Q: The target is a DUF2190 family protein from Pseudomonadaceae: MSAQASKTREGEVLPIVSPGASRGKSALIQGTAFTSDVIQGEALYIFCQSLIHLAEGNTVSDTDAPIDARGGCYLNANRGRQVSVKLLAGEEPATVWIHEVR
The starting binder is a nanobody: EVQLVESGGGLVQPGGSLRLSCAASDYILRVSWPGWYRQAPGKGREFVAAIFSRGRTAYADSVKGRFTISRDNSKNTVYLQMNSLRAEDTAVYYCAAKSWIGLWHVYWGQGTQVTVSS

Predicted complex (target, then binder):
């Protein structure tokens, strides 16, 4: 299959994703971090309507590179590791979903 | 291979301004979230600014209101306008591009030195 059917308001065509097992879901608020379950595969699909900092491991800080996962974001992942996320300063509270990719 | 080349660093007095440039070897800046990072002596590399989809920008709290990130797609270049520079802004500044598709990697430039001293 080609790109995901849905588009952002800017007309970007999202990649096709086949979500696998959930590795976490959390309602993020300012100042808190969330750490995924242990990754069993080699790729993640992440969705969040707010900008988030993301790091491999069980800690994340405001100095980690932020990602824009509003249309979904694919990341390679290391089996046996975790990822941690937190809102960028000033971002609205939002739920993050973290899934493996089939 | 993706190549990012920074320029525009130098020595400047406190309160001064510099404009950094990051030229990319191809389209990477259009399929990524380009950004600027810096590393002061004896410290880890830290996030400074990034551009996201639809031109949304984000800044580290320490630089908000003083630094502005921008992009010129016709020149395949990303800029960092740095105003009201302070001694604590002294660092090597790196351009980086984080792809929103595929790999977990961040592509880095070689860095450009910014020194703020009287």
């Amino acid at each position: 299959m080609s790109a995901q059917a849905s588009k952002t308001r800017e007309g970007e065509v999202l990649p096709i994703v086949s979500p696998g097992a959930s590795r976490g879901k959390s309602a993020l608020i300012q100042g808190t971090a969330f750490t995924s379950d242990v990754i069993q595969g080699e790729a993640l699909y992440i969705f969040c309507q707010s900008l988030i900092h993301l790091a491999e491991g069980n800690t994340v800080s405001d100095t980690d590179a932020p990602i824009d996962a509003r249309g979904g974001c694919y990341l390679n992942a290391n089996r046996g590791r975790q990822v941690s996320v937190k809102l960028l300063a000033g971002e609205e509270p939002a739920t993050v979903w973290i899934h493996e990719v089939r | 291979e993706v190549q990012l080349v920074e320029s525009g660093g130098g020595l400047v007095q406190p309160g001064g301004s510099l404009r950094l440039s990051c030229a990319a070897s191809d389209y990477i800046l259009r399929v990524s979230w380009p950004g600027w990072y810096r590393q002061a002596p004896g410290k880890g590399r830290e996030f400074v600014a990034a551009i996201f989809s639809r031109g949304r920008t984000a800044y580290a709290d320490s630089v908000k209101g003083r630094f502005t990130i921008s992009r010129d797609n016709s020149k395949n270049t990303v800029y960092l306008q740095m105003n009201s520079l302070r001694a604590e802004d002294t660092a090597v500044y790196y351009c980086a591009a984080k792809s929103w598709i595929g790999l977990w990697h961040v592509y880095w430039g070689q860095g450009t030195q910014v020194t703020v001293s009287s």
How does it sit on the target?

A: The predictions give it no settled position. All structures and binding effects here are computed, not measured. Residues are numbered sequentially along each chain, not by an antibody scheme.

Q: So if I change the binder's phenylalanine 52 to isoleucine and leucine 103 to methionine, does binding go down?

A: Yes, predicted binding drops. These replacements, in the binding loops CDR2 and CDR3, leave the nanobody without a reliable placement, so contacts offer no explanation. The starting design remains the baseline, which changes only when a design beats it.

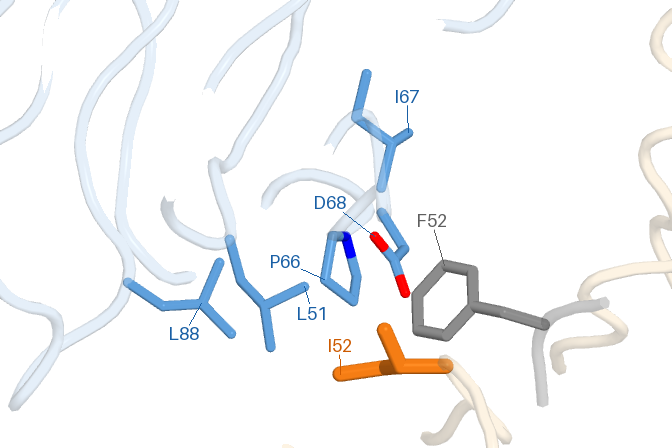
Phenylalanine 52 (gray) to isoleucine (orange), with target Leu51, Pro66, Ile67, Asp68 and Leu88 in blue. In every panel, a dashed line is a polar contact in that particular model; the description keeps to bonds found in a majority of the models.

Q: Does alanine 58 to glycine enhance binding?

A: Yes, it enhances predicted binding and becomes the baseline. The nanobody now takes a definite position, with Gly58 in CDR2 grazing target Leu51 and Leu88. Removing the methyl group may let it settle against these hydrophobic residues.

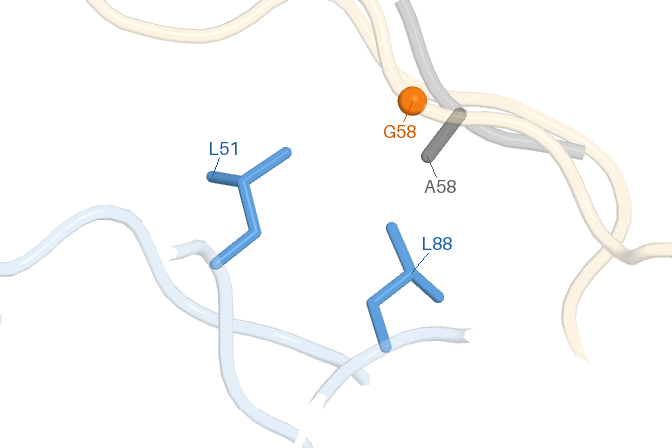
Alanine 58 to glycine, with target Leu51 and Leu88.

Q: Does it bind better with tryptophan 33 to tyrosine and glycine 102 to phenylalanine?

A: No, it is predicted to bind worse. In CDR1, Trp33 rests against target Ile67 and Asp68, whereas tyrosine hydrogen-bonds to the Asp68 backbone. Phe102 presses on target Asn76, which glycine only brushes, and binder Arg56 loses its hydrogen bond to target Gln49. Either replacement could be responsible.

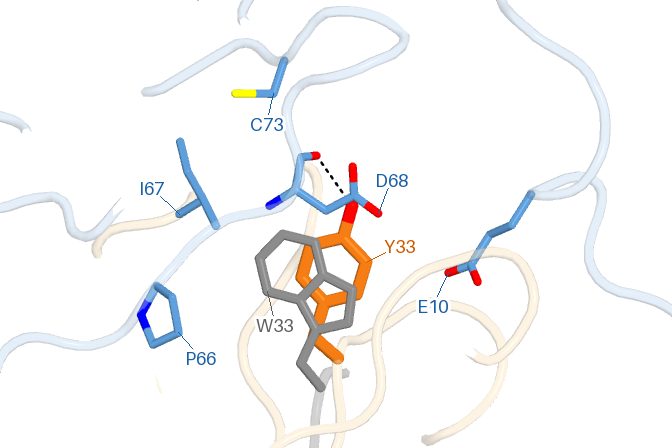
Tryptophan 33 to tyrosine, with target Pro66, Ile67, Asp68 and Cys73.

Q: Is tyrosine 59 to histidine, with leucine 103 to phenylalanine, harmful or helpful?

A: Very harmful, by prediction. In the baseline, Tyr59 in CDR2 just reaches target Leu88 and Leu103 has no consistent partner. The variant loses its defined position, which such sparse contacts do not explain.

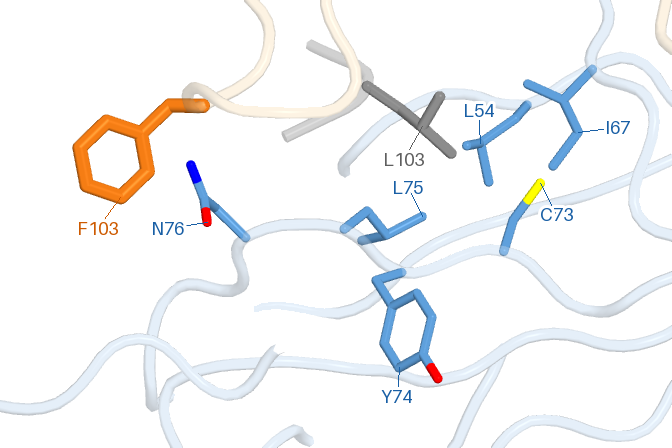
Leucine 103 to phenylalanine, overlaid on the earlier pose, with target Ile67, Cys73 and Leu75.

Q: Characterise the outcome of tryptophan 33 to serine with tryptophan 104 to phenylalanine.

A: Severely impaired predicted binding, with no clear placement. The baseline's Trp104, in CDR3, lies against target Leu54, Ala55, Glu56, Asn76 and Val83 and hydrogen-bonds to the Asn76 backbone. Both packing tryptophans shrink at once, so their shares cannot be separated.

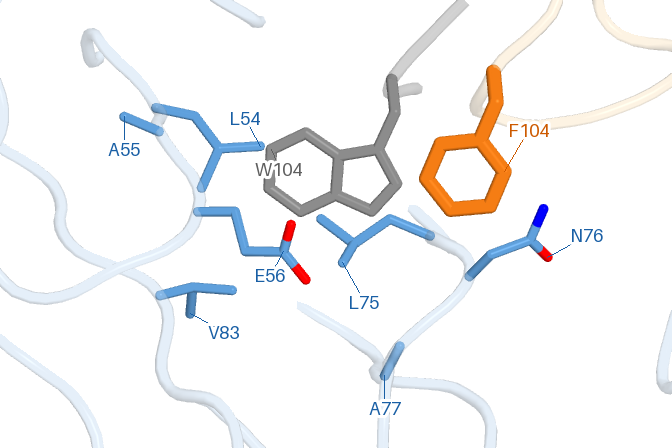
Tryptophan 104 to phenylalanine, overlaid on the earlier pose, with target Leu54, Glu56, Asn76 and Val83.

Q: How do glycine 58 to leucine and tryptophan 104 to glutamine look for binding?

A: Poor; modelled binding deteriorates sharply, and no reliable arrangement emerges. Leucine may crowd target Leu51 and Leu88 where glycine fits, although the ring at binder position 104 disappears too.

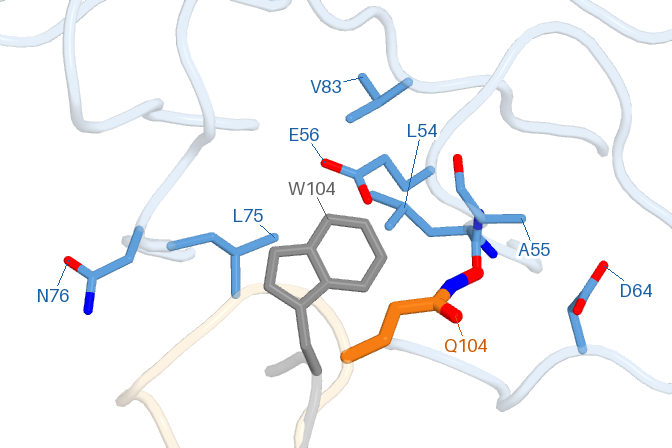
Tryptophan 104 to glutamine, with target Leu54, Glu56, Asn76 and Val83.

Q: If I change arginine 56 to threonine and leucine 103 to aspartate, does binding go down?

A: Yes, predicted binding drops steeply, and the placement becomes uncertain. Arg56, in CDR2, forms salt bridges with target Asp68 and Glu91 and lies along target Leu51 and Arg70. Threonine lacks that reach and charge, though the new aspartate may also cost something.

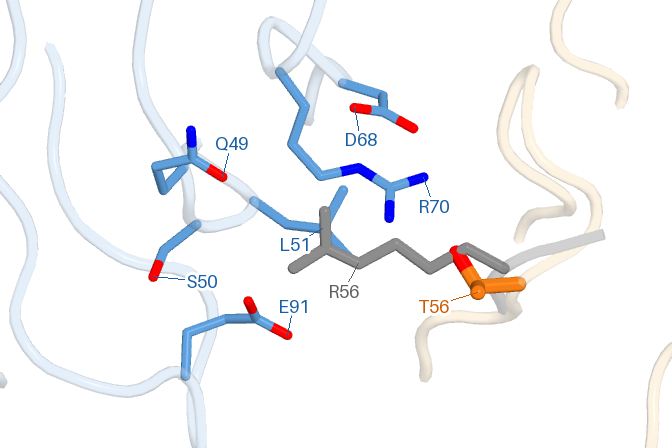
Arginine 56 to threonine, overlaid on the earlier pose, with target Leu51, Asp68, Arg70 and Glu91.

Q: Does arginine 54 to serine enhance binding?

A: No, it reduces predicted binding and leaves the orientation unresolved. Arg54, in CDR2, has no lasting target contact to explain this. Longer-range attraction to target Asp68 is one possibility.

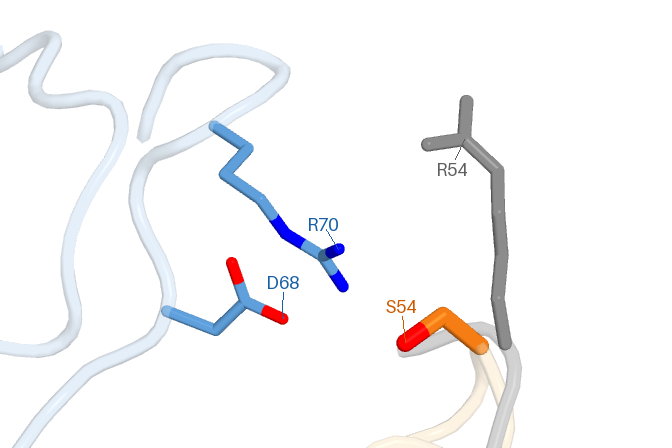
Arginine 54 to serine, overlaid on the earlier pose, with target Asp68 and Arg70.

Q: Is binding better with serine 53 to valine and arginine 56 to glutamate?

A: No, the prediction is far worse, with no dependable pose. In the baseline, the Ser53 backbone hydrogen-bonds to target Asp68. Valine might disturb that, while glutamate would probably repel target Asp68 and Glu91, the acids that arginine attracts.

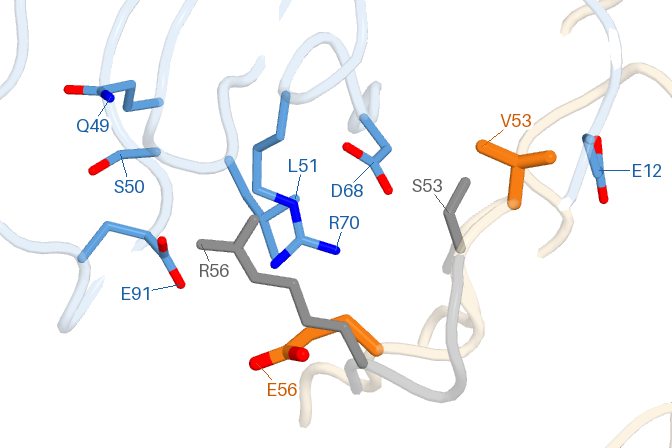
Serine 53 to valine and arginine 56 to glutamate, with target Asp68, Arg70 and Glu91.

Q: Is serine 32 to histidine, with valine 106 to arginine, harmful or helpful?

A: Very helpful in the prediction, and both join the baseline. Position 32, in CDR1, has no steady partner either way, while Arg106, in CDR3, newly brushes target Ala65 and Pro66. Framework Phe47 gains a backbone-to-backbone hydrogen bond with target Thr63, although binder Arg56 loses its bridge to target Asp68 and binder Lys98 leaves target Ala65. This suggests a reseating that neither replacement can claim alone.

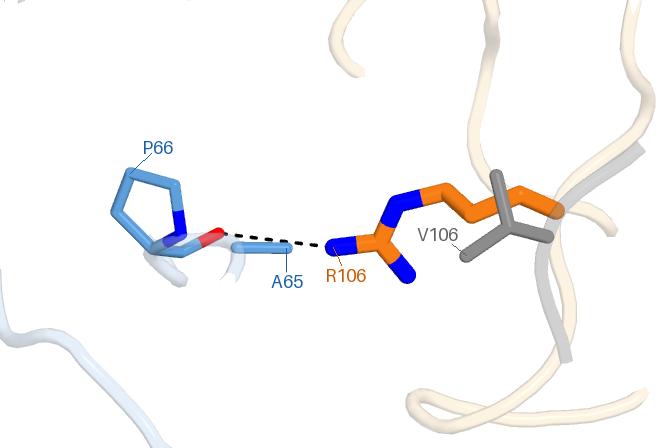
Valine 106 to arginine, with target Ala65 and Pro66.

Q: Characterise lysine 98 to leucine with isoleucine 101 to leucine.

A: Greatly impaired binding, as computed. These CDR3 positions gain contacts they lack in the baseline: Leu98 meets target Ala65, and Leu101 grazes target Asn76. However, framework Tyr37 shifts from target Ala65 to Thr63, which loses its packing with binder Glu46 and hydrogen bond with binder Phe47. That rearrangement may outweigh the gains.

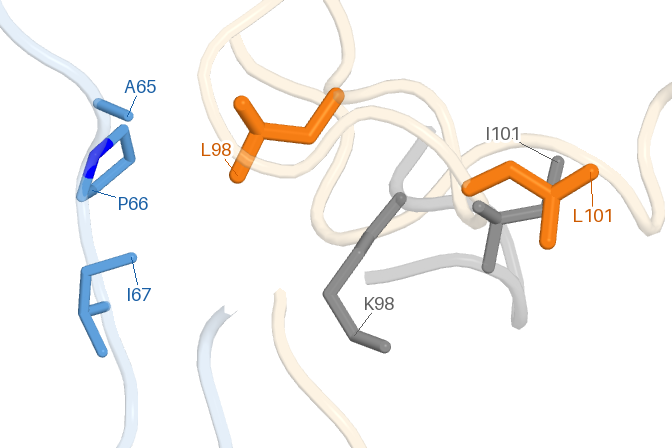
Lysine 98 to leucine and isoleucine 101 to leucine, with target Ala65, Pro66 and Ile67.

Q: How does phenylalanine 52 to histidine look?

A: Poor; expected binding deteriorates greatly, and the nanobody has no settled position. Phe52 nestles among target Leu51, Pro66, Ile67 and Asp68. That largely hydrophobic patch probably suits a phenyl ring better than a smaller, polar one.

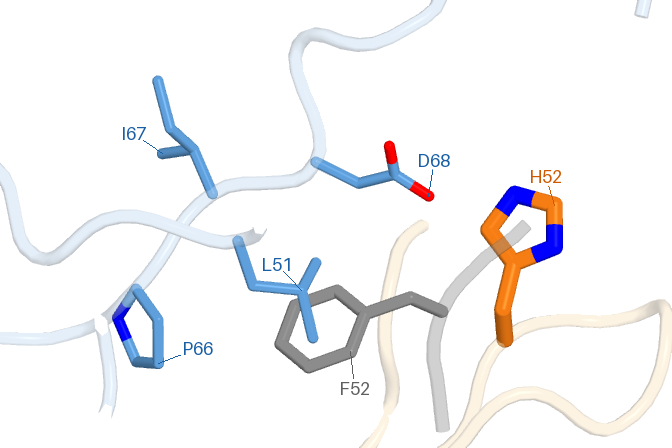
Phenylalanine 52 to histidine, overlaid on the earlier pose, with target Leu51, Pro66, Ile67 and Asp68.

Q: If I change tryptophan 33 to alanine and isoleucine 101 to leucine, does binding go down?

A: Yes, predicted binding falls a long way. Alanine loses tryptophan's packing against target Ile67, Asp68 and Cys73, while Leu101 only skims target Asn76. Binder Ser53 also loses its backbone hydrogen bonds to target Asp68 and Arg70, and binder Leu103 leaves target Ile67. The large ring may support those neighbouring contacts.

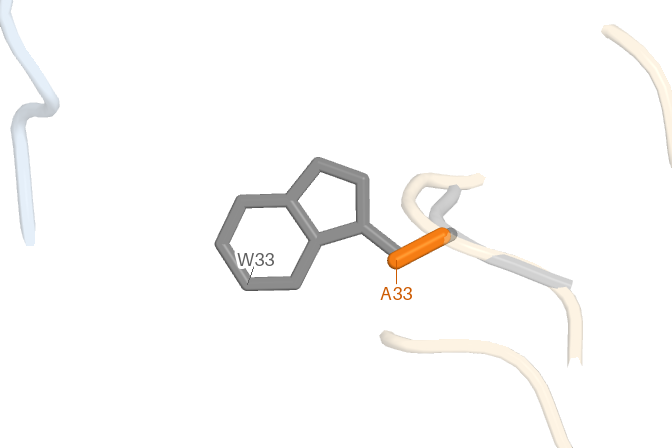
Tryptophan 33 to alanine, with the earlier binder overlaid on the new pose and no target residue near enough to draw.

Q: Does phenylalanine 52 to leucine, with glycine 58 to alanine, enhance binding?

A: No, it strongly reduces computed binding, and the pose becomes indefinite. It removes a well-packed ring and restores the starting methyl group near target Leu51 and Leu88. Both plausibly hurt, given the single replacements at these positions.

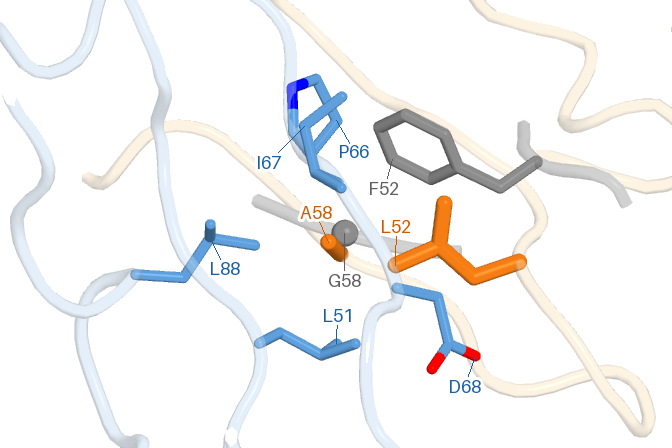
Phenylalanine 52 to leucine and glycine 58 to alanine, with target Leu51, Pro66, Ile67 and Leu88.

Q: Is binding better with tryptophan 100 to proline and isoleucine 101 to leucine?

A: Yes, it is predicted to be better, and both enter the baseline. Contacts explain little: position 100 has no regular partner before or after, and Leu101 gains only a glancing touch on target Asn76. Proline might favorably restrict the shape of CDR3.

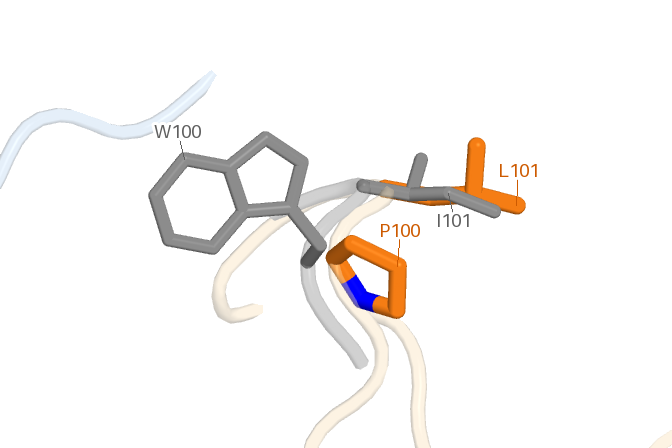
Tryptophan 100 to proline and isoleucine 101 to leucine, with no target residue near enough to draw.

Q: On this baseline, is arginine 54 to serine harmful or helpful?

A: Harmful, by prediction. Unlike arginine, serine lightly touches target Asp68, but its binder neighbour Ser53 loses the backbone hydrogen bonds to target Asp68 and Arg70. Arginine may therefore help position the loop indirectly.

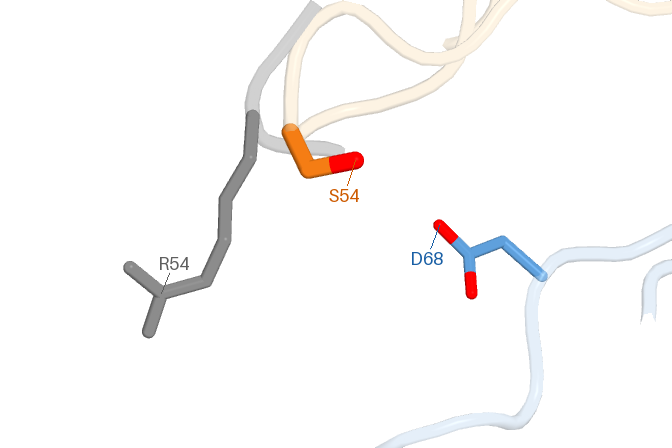
Arginine 54 to serine, with target Asp68.

Q: Characterise tryptophan 33 to lysine with tyrosine 59 to tryptophan.

A: Heavily impaired predicted binding. Lys33 keeps only a faint contact with target Asp68, and Trp59 loses tyrosine's touch on target Leu88. Binder Phe52 trades target Ile67 and Asp68 for Leu88. A flexible, charged chain seems a poor substitute for the broad ring at 33, though Trp59 may contribute.

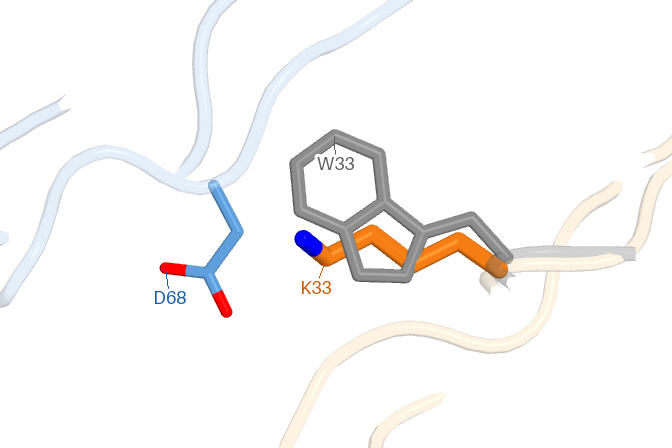
Tryptophan 33 to lysine, with target Asp68 and the earlier binder overlaid on the new pose.

Q: How do leucine 29 to serine and tryptophan 104 to leucine look?

A: Unremarkable, with predicted binding about unchanged, so the baseline stays. Position 29, in CDR1, makes no persistent contact either way. Leu104 keeps packing against target Leu54 but gives up tryptophan's other contacts, including the hydrogen bond to target Asn76. Those may matter less than they appear to, unless Ser29 compensates.

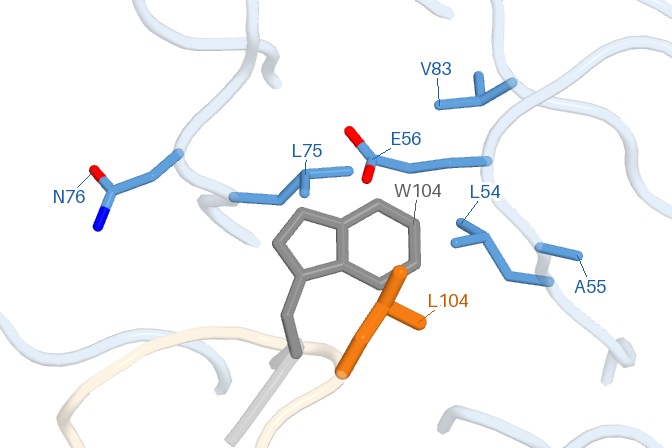
Tryptophan 104 to leucine, with target Leu54, Ala55, Glu56, Leu75, Asn76 and Val83.

Q: If I change valine 31 to leucine and lysine 98 to leucine, does binding go down?

A: Yes, modelled binding drops sharply. Neither position engages the target steadily, before or after. Binder Leu103 loses target Ile67, and binder Trp104 trades packing on target Ala55 for Asn76, suggesting an indirect shift in CDR3.

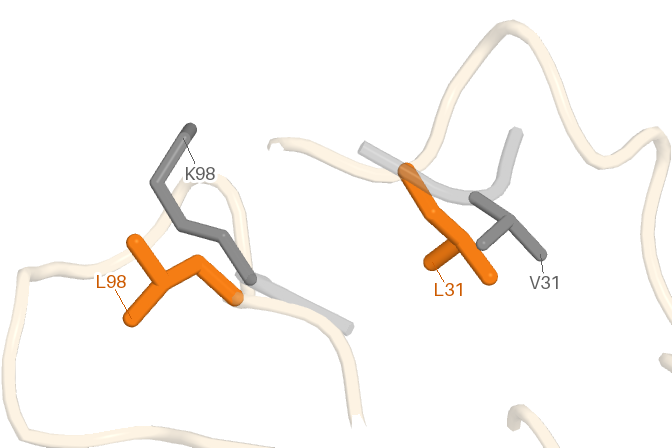
Valine 31 to leucine and lysine 98 to leucine, with the earlier binder overlaid on the new pose and no target residue near enough to draw.

Q: Which design comes out best overall?

A: The one combining serine 32 to histidine, alanine 58 to glycine, tryptophan 100 to proline, isoleucine 101 to leucine and valine 106 to arginine. It has a confidently modelled interface and far better predicted binding than the start.
Its sequence is: EVQLVESGGGLVQPGGSLRLSCAASDYILRVHWPGWYRQAPGKGREFVAAIFSRGRTGYADSVKGRFTISRDNSKNTVYLQMNSLRAEDTAVYYCAAKSPLGLWHRYWGQGTQVTVSS

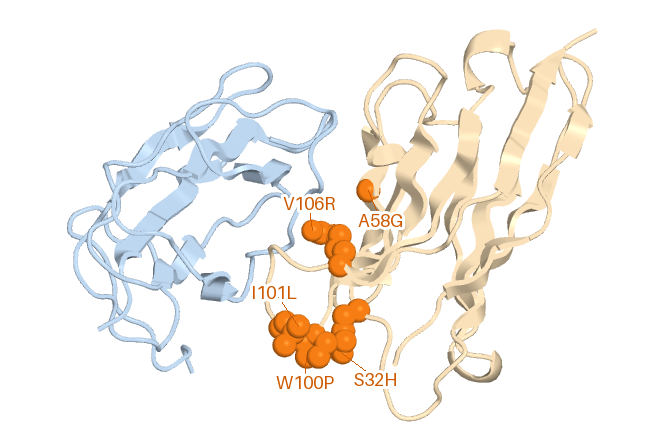
The whole complex, with the target pale blue, the binder pale orange and side chains that differ from the start as orange spheres.

Q: What does this target want from a binder?

A: The predictions favor large hydrophobic rings at binder positions 33 and 52, with tryptophan and phenylalanine covering the target loop around Ile67 and Asp68. They favor glycine at 58, apparently for room, and a long, positive arginine at 56 that reaches target Glu91. Binder Ser53 supplies backbone hydrogen bonds to target Asp68 and Arg70, seemingly helped by binder Arg54.

In CDR3, Leu103 covers target Ile67, Cys73 and Leu75, while position 104 lies against target Leu54, where leucine may serve as well as tryptophan. The framework contributes too: Tyr37, Glu46 and Phe47 meet the target stretch from Thr63 to Pro66, and Asp61 and Lys64 meet target Ala89.

The predictions disfavor smaller or more polar residues at binder positions 33 and 52, anything larger than glycine at 58, and removing Arg54. Losing Arg56 or putting leucine at 98 also looks best avoided, although that evidence comes only from paired replacements.